A helical minibinder against an immunoglobulin V-set domain

The target is an amniote protein containing an immunoglobulin V-set domain. The site is a face of β-strands and adjoining loops, where aromatic and aliphatic side chains lie among charged ones.

Target sequence: MYELVCFPTLGLYTVNAVYGDTITMPCRLEVPDGLMFGKWKYEMPNGSPVFIAFRSSTKKNVQYDDVPEYKDRLSLSENYTLSIKNARISDEKRFVCMLVTEDDVFEEPTIVKVFSK

Starting binder, 66 residues: MSPEERRRRVEKAMEILERKFGDNYDEALSFLSSLLAFLRDEGRGPEDERVVQELMREIEEAKRRQ

Predicted starting complex, target first:
């Protein structure tokens, strides 16, 4: 695939990572007024979500879900960028950032591709 | 807040959550769990926490029927 197609709209963003490197996925949603918290999940092939990280907008408090595959590999920044250390082929998933306000939930997917050095 | 008002708010919020998440009760429960954590971090009163906990119970009941 020669081209990354990156729209300002949801659903088309891809992050390319090299095996063993850190994957960096910015949340490309504009931060809404009244943000309460943000989360990240990935989608299983059957469509089921697996939640992996949470950060409150009012605290520097970050919580990582107990997902053995990602133990000690995740970092979620204050601007909701998710980093995954030591990229593996199994990290090729559809990840979704979620920004939550009192009135709405905003989501944006990111597709991770991992390839050899 | 009276028990009747709390129940009415729970029912209204459940209607909104069902429209937003549909039958994806796992997403709804994860959302509410995170909202509860946020409310505790903000130091909000126990009434707001009770409303969220009631919503979680209602969604757990709906999930069992699925």
């Amino acid at each position: 695939m020669y081209e990354l197609v990156c729209f300002p709209t949801l659903g088309l963003y891809t992050v390319n990572a090299v095996y063993g490197d850190t994957i960096t996925m910015p949340c490309r949603l504009e931060v809404p007024d009244g943000l309460m918290f943000g989360k990240w999940k990935y989608e299983m092939p059957n469509g089921s979500p697996v939640f992996i990280a949470f950060r409150s907008s009012t605290k520097k408090n970050v919580q990582y879900d107990d997902v053995p595959e990602y133990k000690d590999r995740l970092s979620l920044s204050e601007n909701y960028t998710l980093s995954i250390k030591n990229a593996r082929i199994s990290d090729e998933k559809r990840f979704v950032c979620m920004l939550v306000t009192e009135d709405d939930v905003f989501e944006e997917p990111t597709i991770v591709k991992v390839f050899s050095k | 807040m009276s028990p009747e008002e709390r129940r009415r708010r729970v029912e209204k919020a459940m209607e909104i959550l069902e429209r937003k998440f549909g039958d994806n009760y796992d997403e709804a429960l994860s959302f509410l769990s995170s909202l509860l954590a946020f409310l505790r971090d903000e130091g909000r009163g126990p009434e707001d926490e009770r409303v969220v906990q009631e919503l979680m119970r209602e969604i757990e009941e709906a999930k069992r029927r699925q």

The binder meets this face mainly through helix 2, with helix 1 alongside. All structures and effects on binding described here come from computation, and none from experiment. Each trial modifies the best design so far, called the template, and is compared with it.

Trial 1. The D41M change is predicted to hurt binding. Binder Asp41, in helix 2, rests against target Lys59. The methionine variant cannot be placed reliably on the target, so its contacts are unknown, but removing an acid beside a lysine may be the cost.

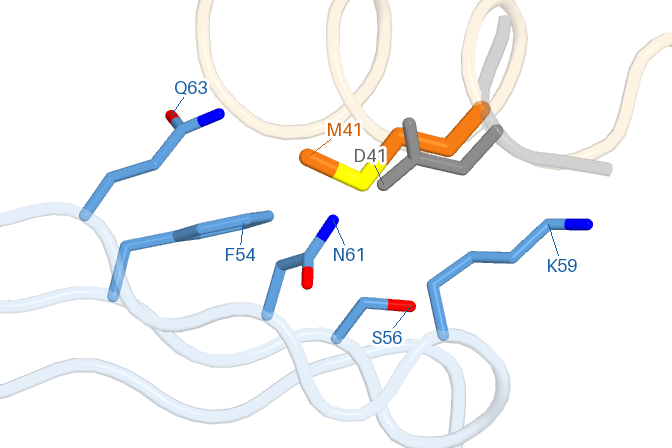
D41M near target Ser56, Lys59 and Asn61, with the old side chain gray, the new one orange and target residues blue. Only one of the repeated predictions is pictured each time, with dashes for its possible hydrogen bonds; some don't hold up in repeat predictions, and the text doesn't count them.

Trial 2. Variant E27H+D41Y shows a computed loss in affinity. Binder Glu27, in helix 2, forms a salt bridge with target Lys41 and lies against Pro49 and Phe51. The variant gives up two acids near target lysines and has no dependable modelled arrangement. The effects of the two substitutions cannot be separated.

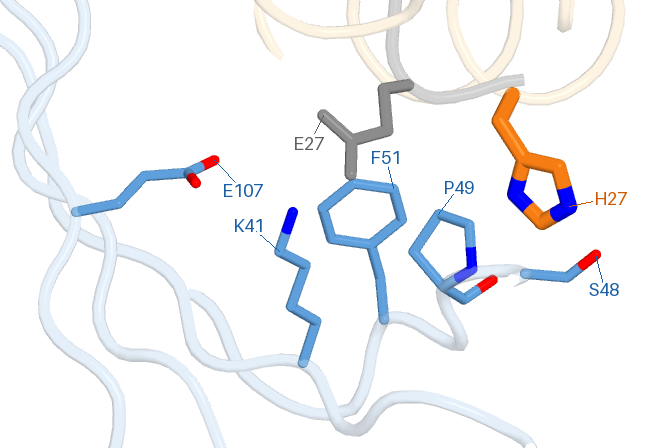
E27H with target Lys41, Pro49, Phe51 and Glu107.

Trial 3. The binder bearing R9I+F38Y is predicted to hold the target better than the template. In helix 1, Arg9 has no stable target contact, whereas Ile9 grazes target Glu102. In helix 2, Tyr38 covers target Met36 and Phe37 as phenylalanine did. These small differences neither explain the gain nor assign it to one substitution. Both are carried forward.

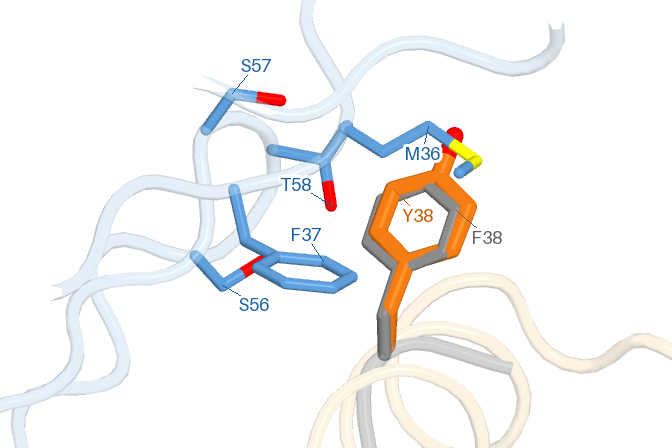
F38Y with target Met36, Phe37 and Ser56 to Thr58.

Trial 4. Modelled binding strength for the E27M variant is lower than for the template. Methionine still touches target Lys41, Pro49 and Phe51 but cannot form the salt bridge, and binder Tyr38 loses contact with target Phe37. Nonpolar contact apparently does not replace the charge pair, even though the substitution removes a like charge near target Glu107.

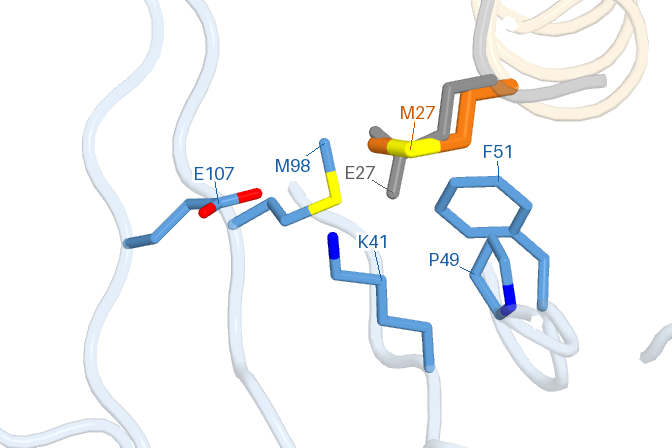
E27M with target Lys41, Pro49, Phe51 and Glu107.

Trial 5. For K20Q+A37P, the affinity prediction is a steep decline from the template. Binder Lys20, in helix 1, pairs with target Asp104, and binder Ala37, in helix 2, touches target Phe54. The variant's placement is uncertain. Glutamine removes a charge and proline tends to disrupt helices, so either or both could be responsible.

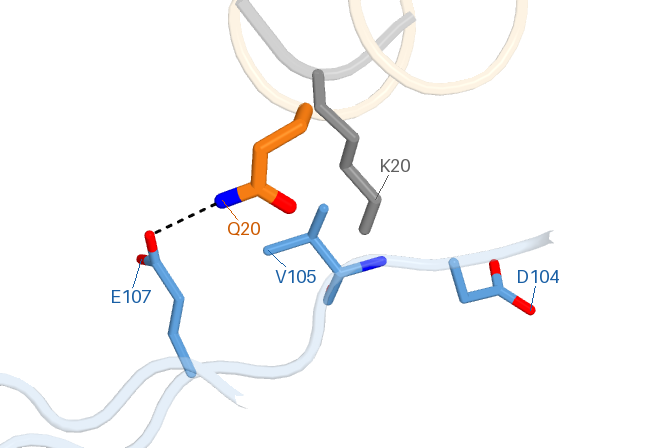
K20Q with target Asp104, Val105 and Glu107.

Trial 6. The S34I change is expected to hurt binding severely. Binder Ser34, in helix 2, sits against target Phe37, Lys39 and Phe54 and hydrogen-bonds to the lysine. No trustworthy complex emerges with isoleucine, whose branched side chain is probably too large for this space.

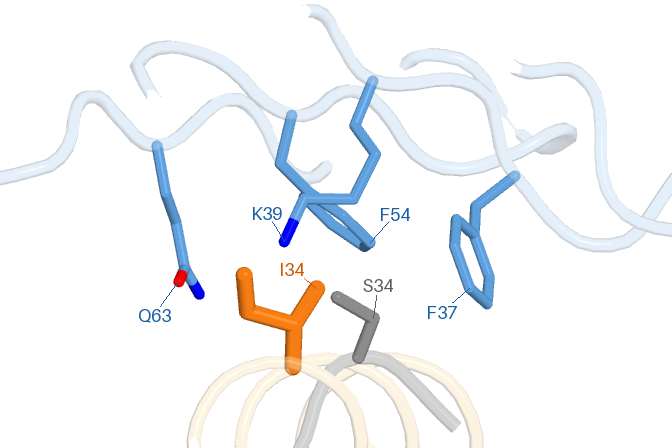
S34I with target Phe37, Lys39 and Phe54.

Trial 7. Variant I9Y+S34L shows a large computed loss in affinity. It replaces the light contact of binder Ile9 with target Glu102 and the close fit of binder Ser34, and its binding mode is unresolved. Crowding at position 34 would agree with trial 6, although Tyr9 may contribute.

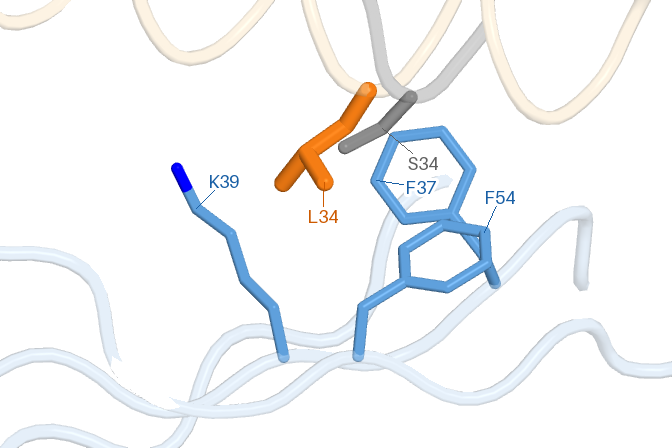
S34L with target Phe37, Lys39 and Phe54.

Trial 8. The binder bearing S34G is predicted to bind about as well as the template, which is retained. Glycine only brushes target Phe37 and Phe54 and lacks the hydrogen bond to target Lys39, which gains one from the backbone of binder Ser30. Binder Tyr38 loses contact with target Phe37. Small size thus appears to matter more at position 34 than the hydroxyl does.

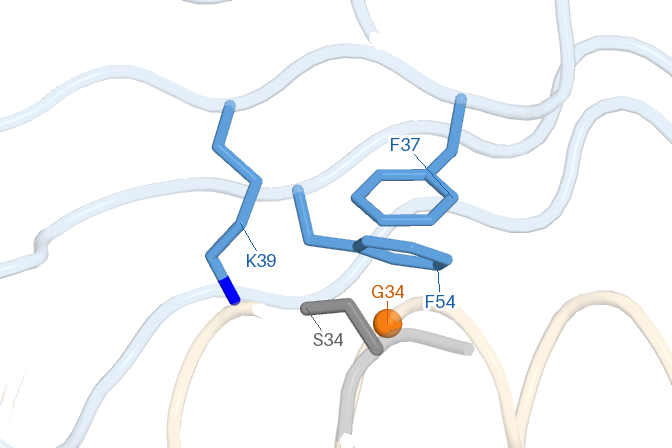
S34G with target Phe37, Lys39 and Phe54.

Trial 9. Modelled binding strength for the K20E variant falls below that of the template. Glutamate touches target Val105, but the salt bridge to Asp104 is gone. Binder Ile16 also loses contact with target Asp104, and binder Arg19 its hydrogen bond to the backbone of target Asp103. An acid facing this acidic stretch plausibly loosens helix 1.

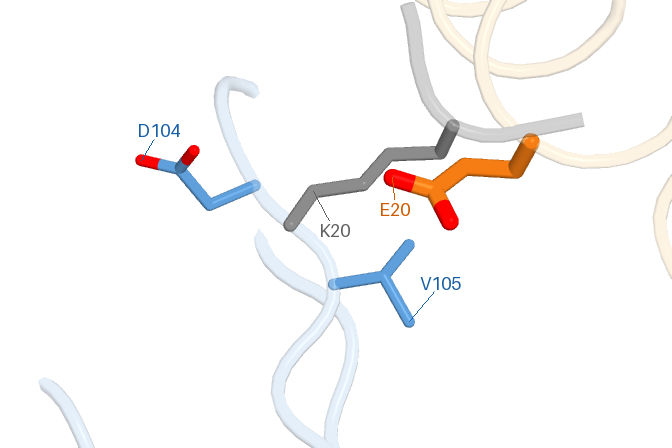
K20E with target Asp104 and Val105.

Trial 10. For Y38H, the affinity prediction is a decline from the template. Histidine keeps the contacts with target Met36 and Phe37 and adds a hydrogen bond to the Met36 backbone, while binder Lys20 gains contact with target Val105. The contacts do not explain the loss, though a smaller, more polar ring may cover this hydrophobic patch less well.

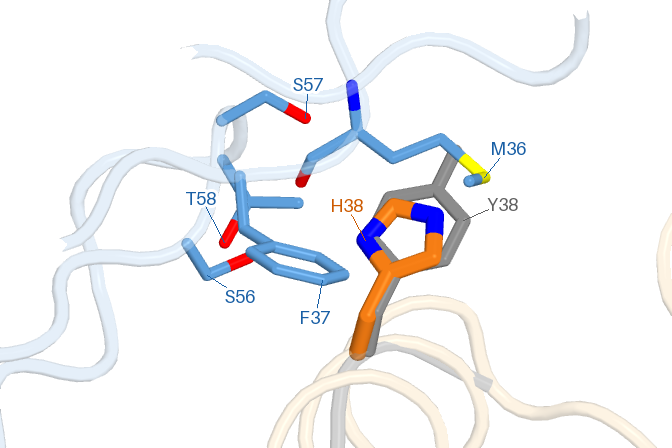
Y38H with target Met36, Phe37 and Ser56 to Thr58.

Trial 11. The D41K change is predicted to hurt binding greatly. It puts a positive charge where binder Asp41 adjoins target Lys59, and no reliable complex is obtained. Repulsion is a reasonable inference, since neutral methionine carries a milder penalty.

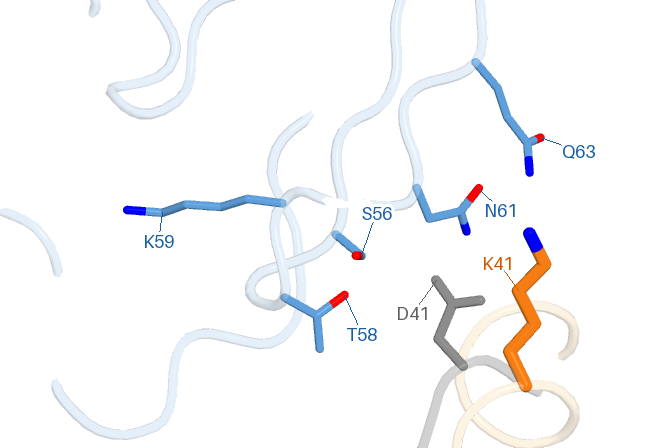
D41K with target Ser56, Thr58, Lys59 and Asn61.

Trial 12. Variant E27N shows a computed loss in affinity. Asparagine is shorter than glutamate and uncharged, so it cannot reproduce the salt bridge to target Lys41. Its actual contacts are uncertain, but the result agrees with E27M in suggesting that the acid matters.

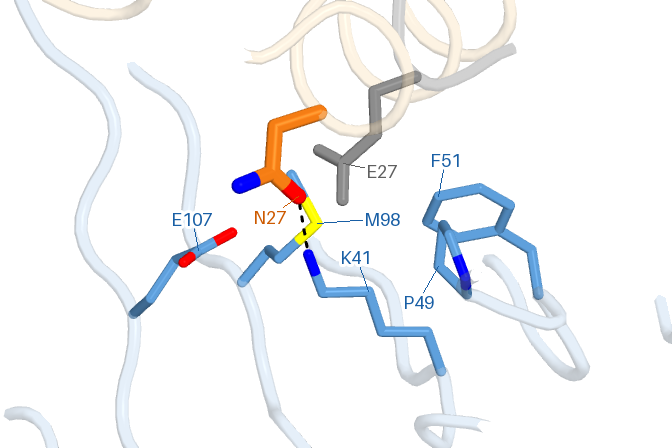
E27N with target Lys41, Pro49 and Phe51.

Trial 13. The binder bearing K12N+D41Y is expected to hold the target less well than the template. In helix 1, Lys12 forms salt bridges with target Glu102 and Asp103, whereas Asn12 touches and hydrogen-bonds to Glu102 alone. Binder Tyr41 lies against target Asn61 instead of Lys59. Either loss of charge could account for the decline.

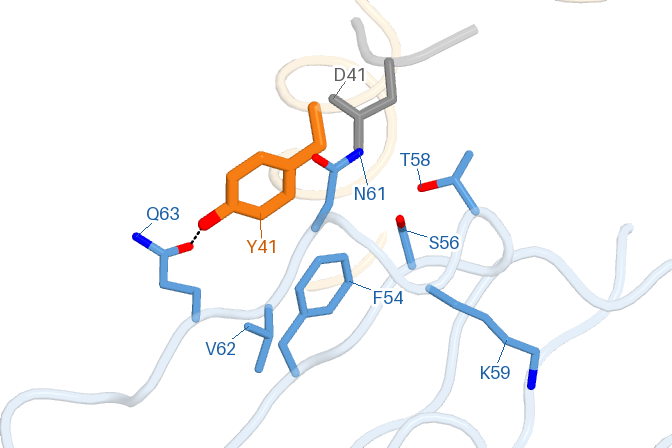
D41Y with target Ser56, Thr58, Lys59 and Asn61.

Trial 14. Modelled binding strength for the A37L variant is roughly level with the template. Leucine keeps alanine's contact with target Phe54 and also reaches Gln63. The position seems to have room for a larger side chain without rewarding it, and alanine stays.

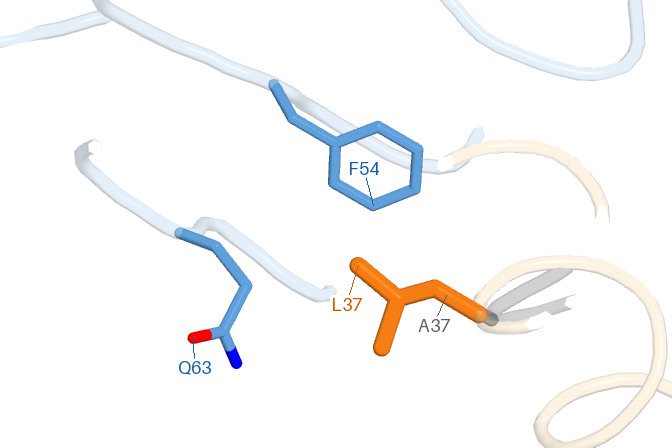
A37L with target Phe54 and Gln63.

Trial 15. For I16N+F31Y, the affinity prediction is a decline from the template. In helix 1, Ile16 lies against target Asp103 and Asp104, whereas Asn16 makes no stable contact. Binder Lys12 loses its salt bridge to target Asp103, and binder Arg19 its bonds to Asp103 and Asp104. In helix 2, Tyr31 touches target Phe37 and Val100 as phenylalanine did. The lost contacts thus concentrate in helix 1.

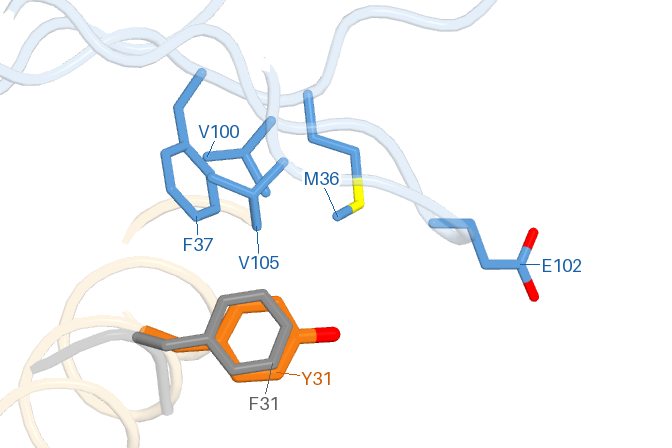
F31Y with target Met36, Phe37, Val100, Glu102 and Val105.

Trial 16. The F31Y change alone is predicted to help binding. The ring again meets target Phe37 and Val100, while binder Lys20 gains contact with target Val105 and binder Asp41 with target Asn61. No hydrogen bond is seen for the new hydroxyl, so the benefit may come from a subtle shift in fit. This points to I16N as the liability in trial 15. Tyr31 joins the template.

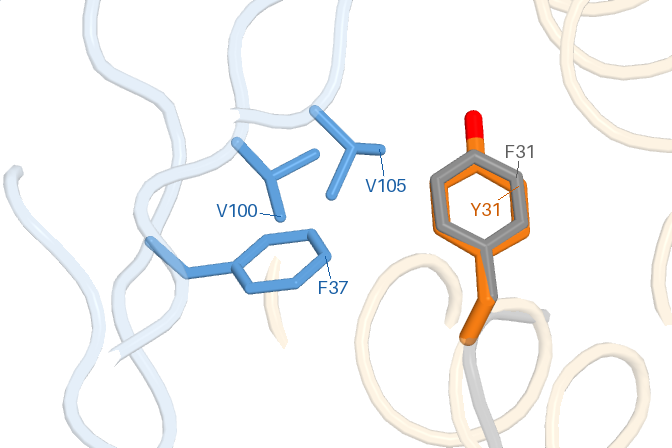
F31Y with target Phe37, Val100 and Val105.

Trial 17. Variant D41E shows essentially no computed change in affinity. In the current template, Asp41 hydrogen-bonds to target Ser56 and Asn61. Glutamate bonds to Ser56 and Thr58 instead, and binder Lys20 loses contact with target Val105. Either acid appears to suit this polar region, and aspartate is kept.

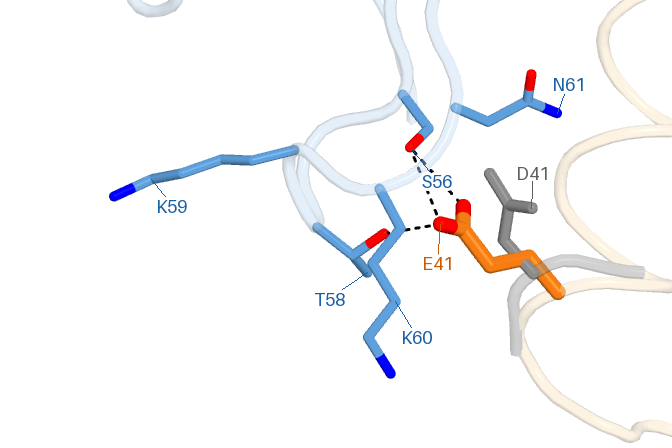
D41E with target Ser56, Thr58, Lys59 and Asn61.

Trial 18. The binder bearing R44N is predicted to hold the target far better than the template. Position 44 lies in a binder loop, where neither residue makes a stable target contact. Elsewhere, binder Ile9 gains contact with target Met36 and Glu102, and binder Lys12 a salt bridge to Glu102, while binder Ile16 loses contact with target Asp104. The effect is presumably indirect, perhaps through loop conformation or overall charge. Asn44 is carried forward.

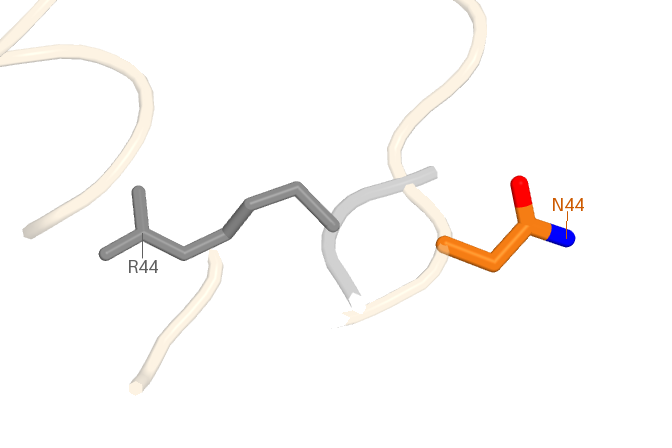
R44N, with no target residue near enough to be drawn.

Trial 19. Modelled binding strength for the S30G variant is about level with the template. Binder Ser30, in helix 2, hydrogen-bonds to target Lys39 and touches Phe51, whereas glycine bonds to Lys39 through its backbone. Binder Asp26 and Ser34 gain contact with target Pro49 and Lys39, respectively, while binder Glu27 loses target Phe51 and binder Asp41 its bond to target Asn61. These changes seem to balance, and serine stays.

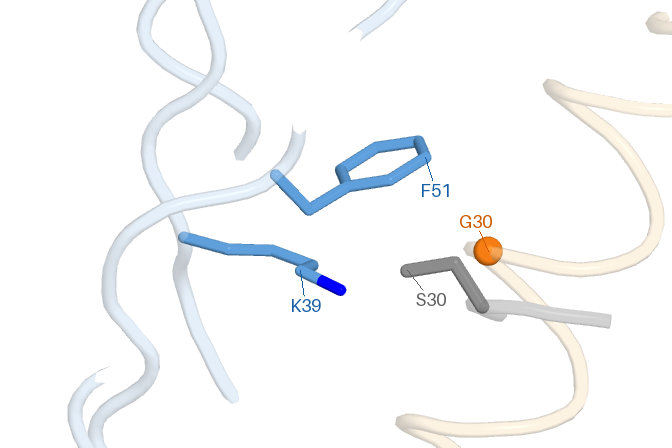
S30G with target Lys39 and Phe51.

The best design overall is that of trial 18, which carries R9I+F31Y+F38Y+R44N. Its interface is modelled with confidence, and its predicted binding is far stronger than that of the starting binder.

Final sequence: MSPEERRRIVEKAMEILERKFGDNYDEALSYLSSLLAYLRDEGNGPEDERVVQELMREIEEAKRRQ

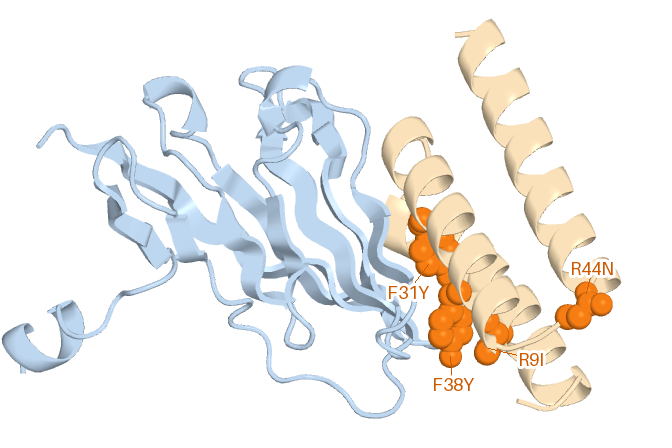
The final complex, with the target pale blue, the binder pale orange and side chains that differ from the start as orange spheres.

The predictions favor a hydrophobic center flanked by complementary charges. Binder Tyr31, Leu35 and Tyr38 cover the target patch formed by Met36, Phe37, Val100 and Val105. Tyrosine is preferred to phenylalanine at 31 and to histidine at 38. Binder position 34 needs a small residue, serine or glycine, while 30 also tolerates glycine and 37 accepts alanine or leucine. Acids are favored at binder position 27, opposite target Lys41, and at 41, beside target Ser56 to Asn61. On helix 1, Arg8, Lys12, Arg19 and Lys20 pair with the acidic target stretch from Glu102 to Asp104, supported by Ile16. Away from direct contact, asparagine is strongly preferred to arginine at binder position 44.

The predictions disfavor bulk at binder position 34, loss of the acid at 27 or 41, and charge reversal at 20 or 41. Asparagine at 16 is probably also unfavorable, as may be proline at 37, although both appear only in combination with another substitution.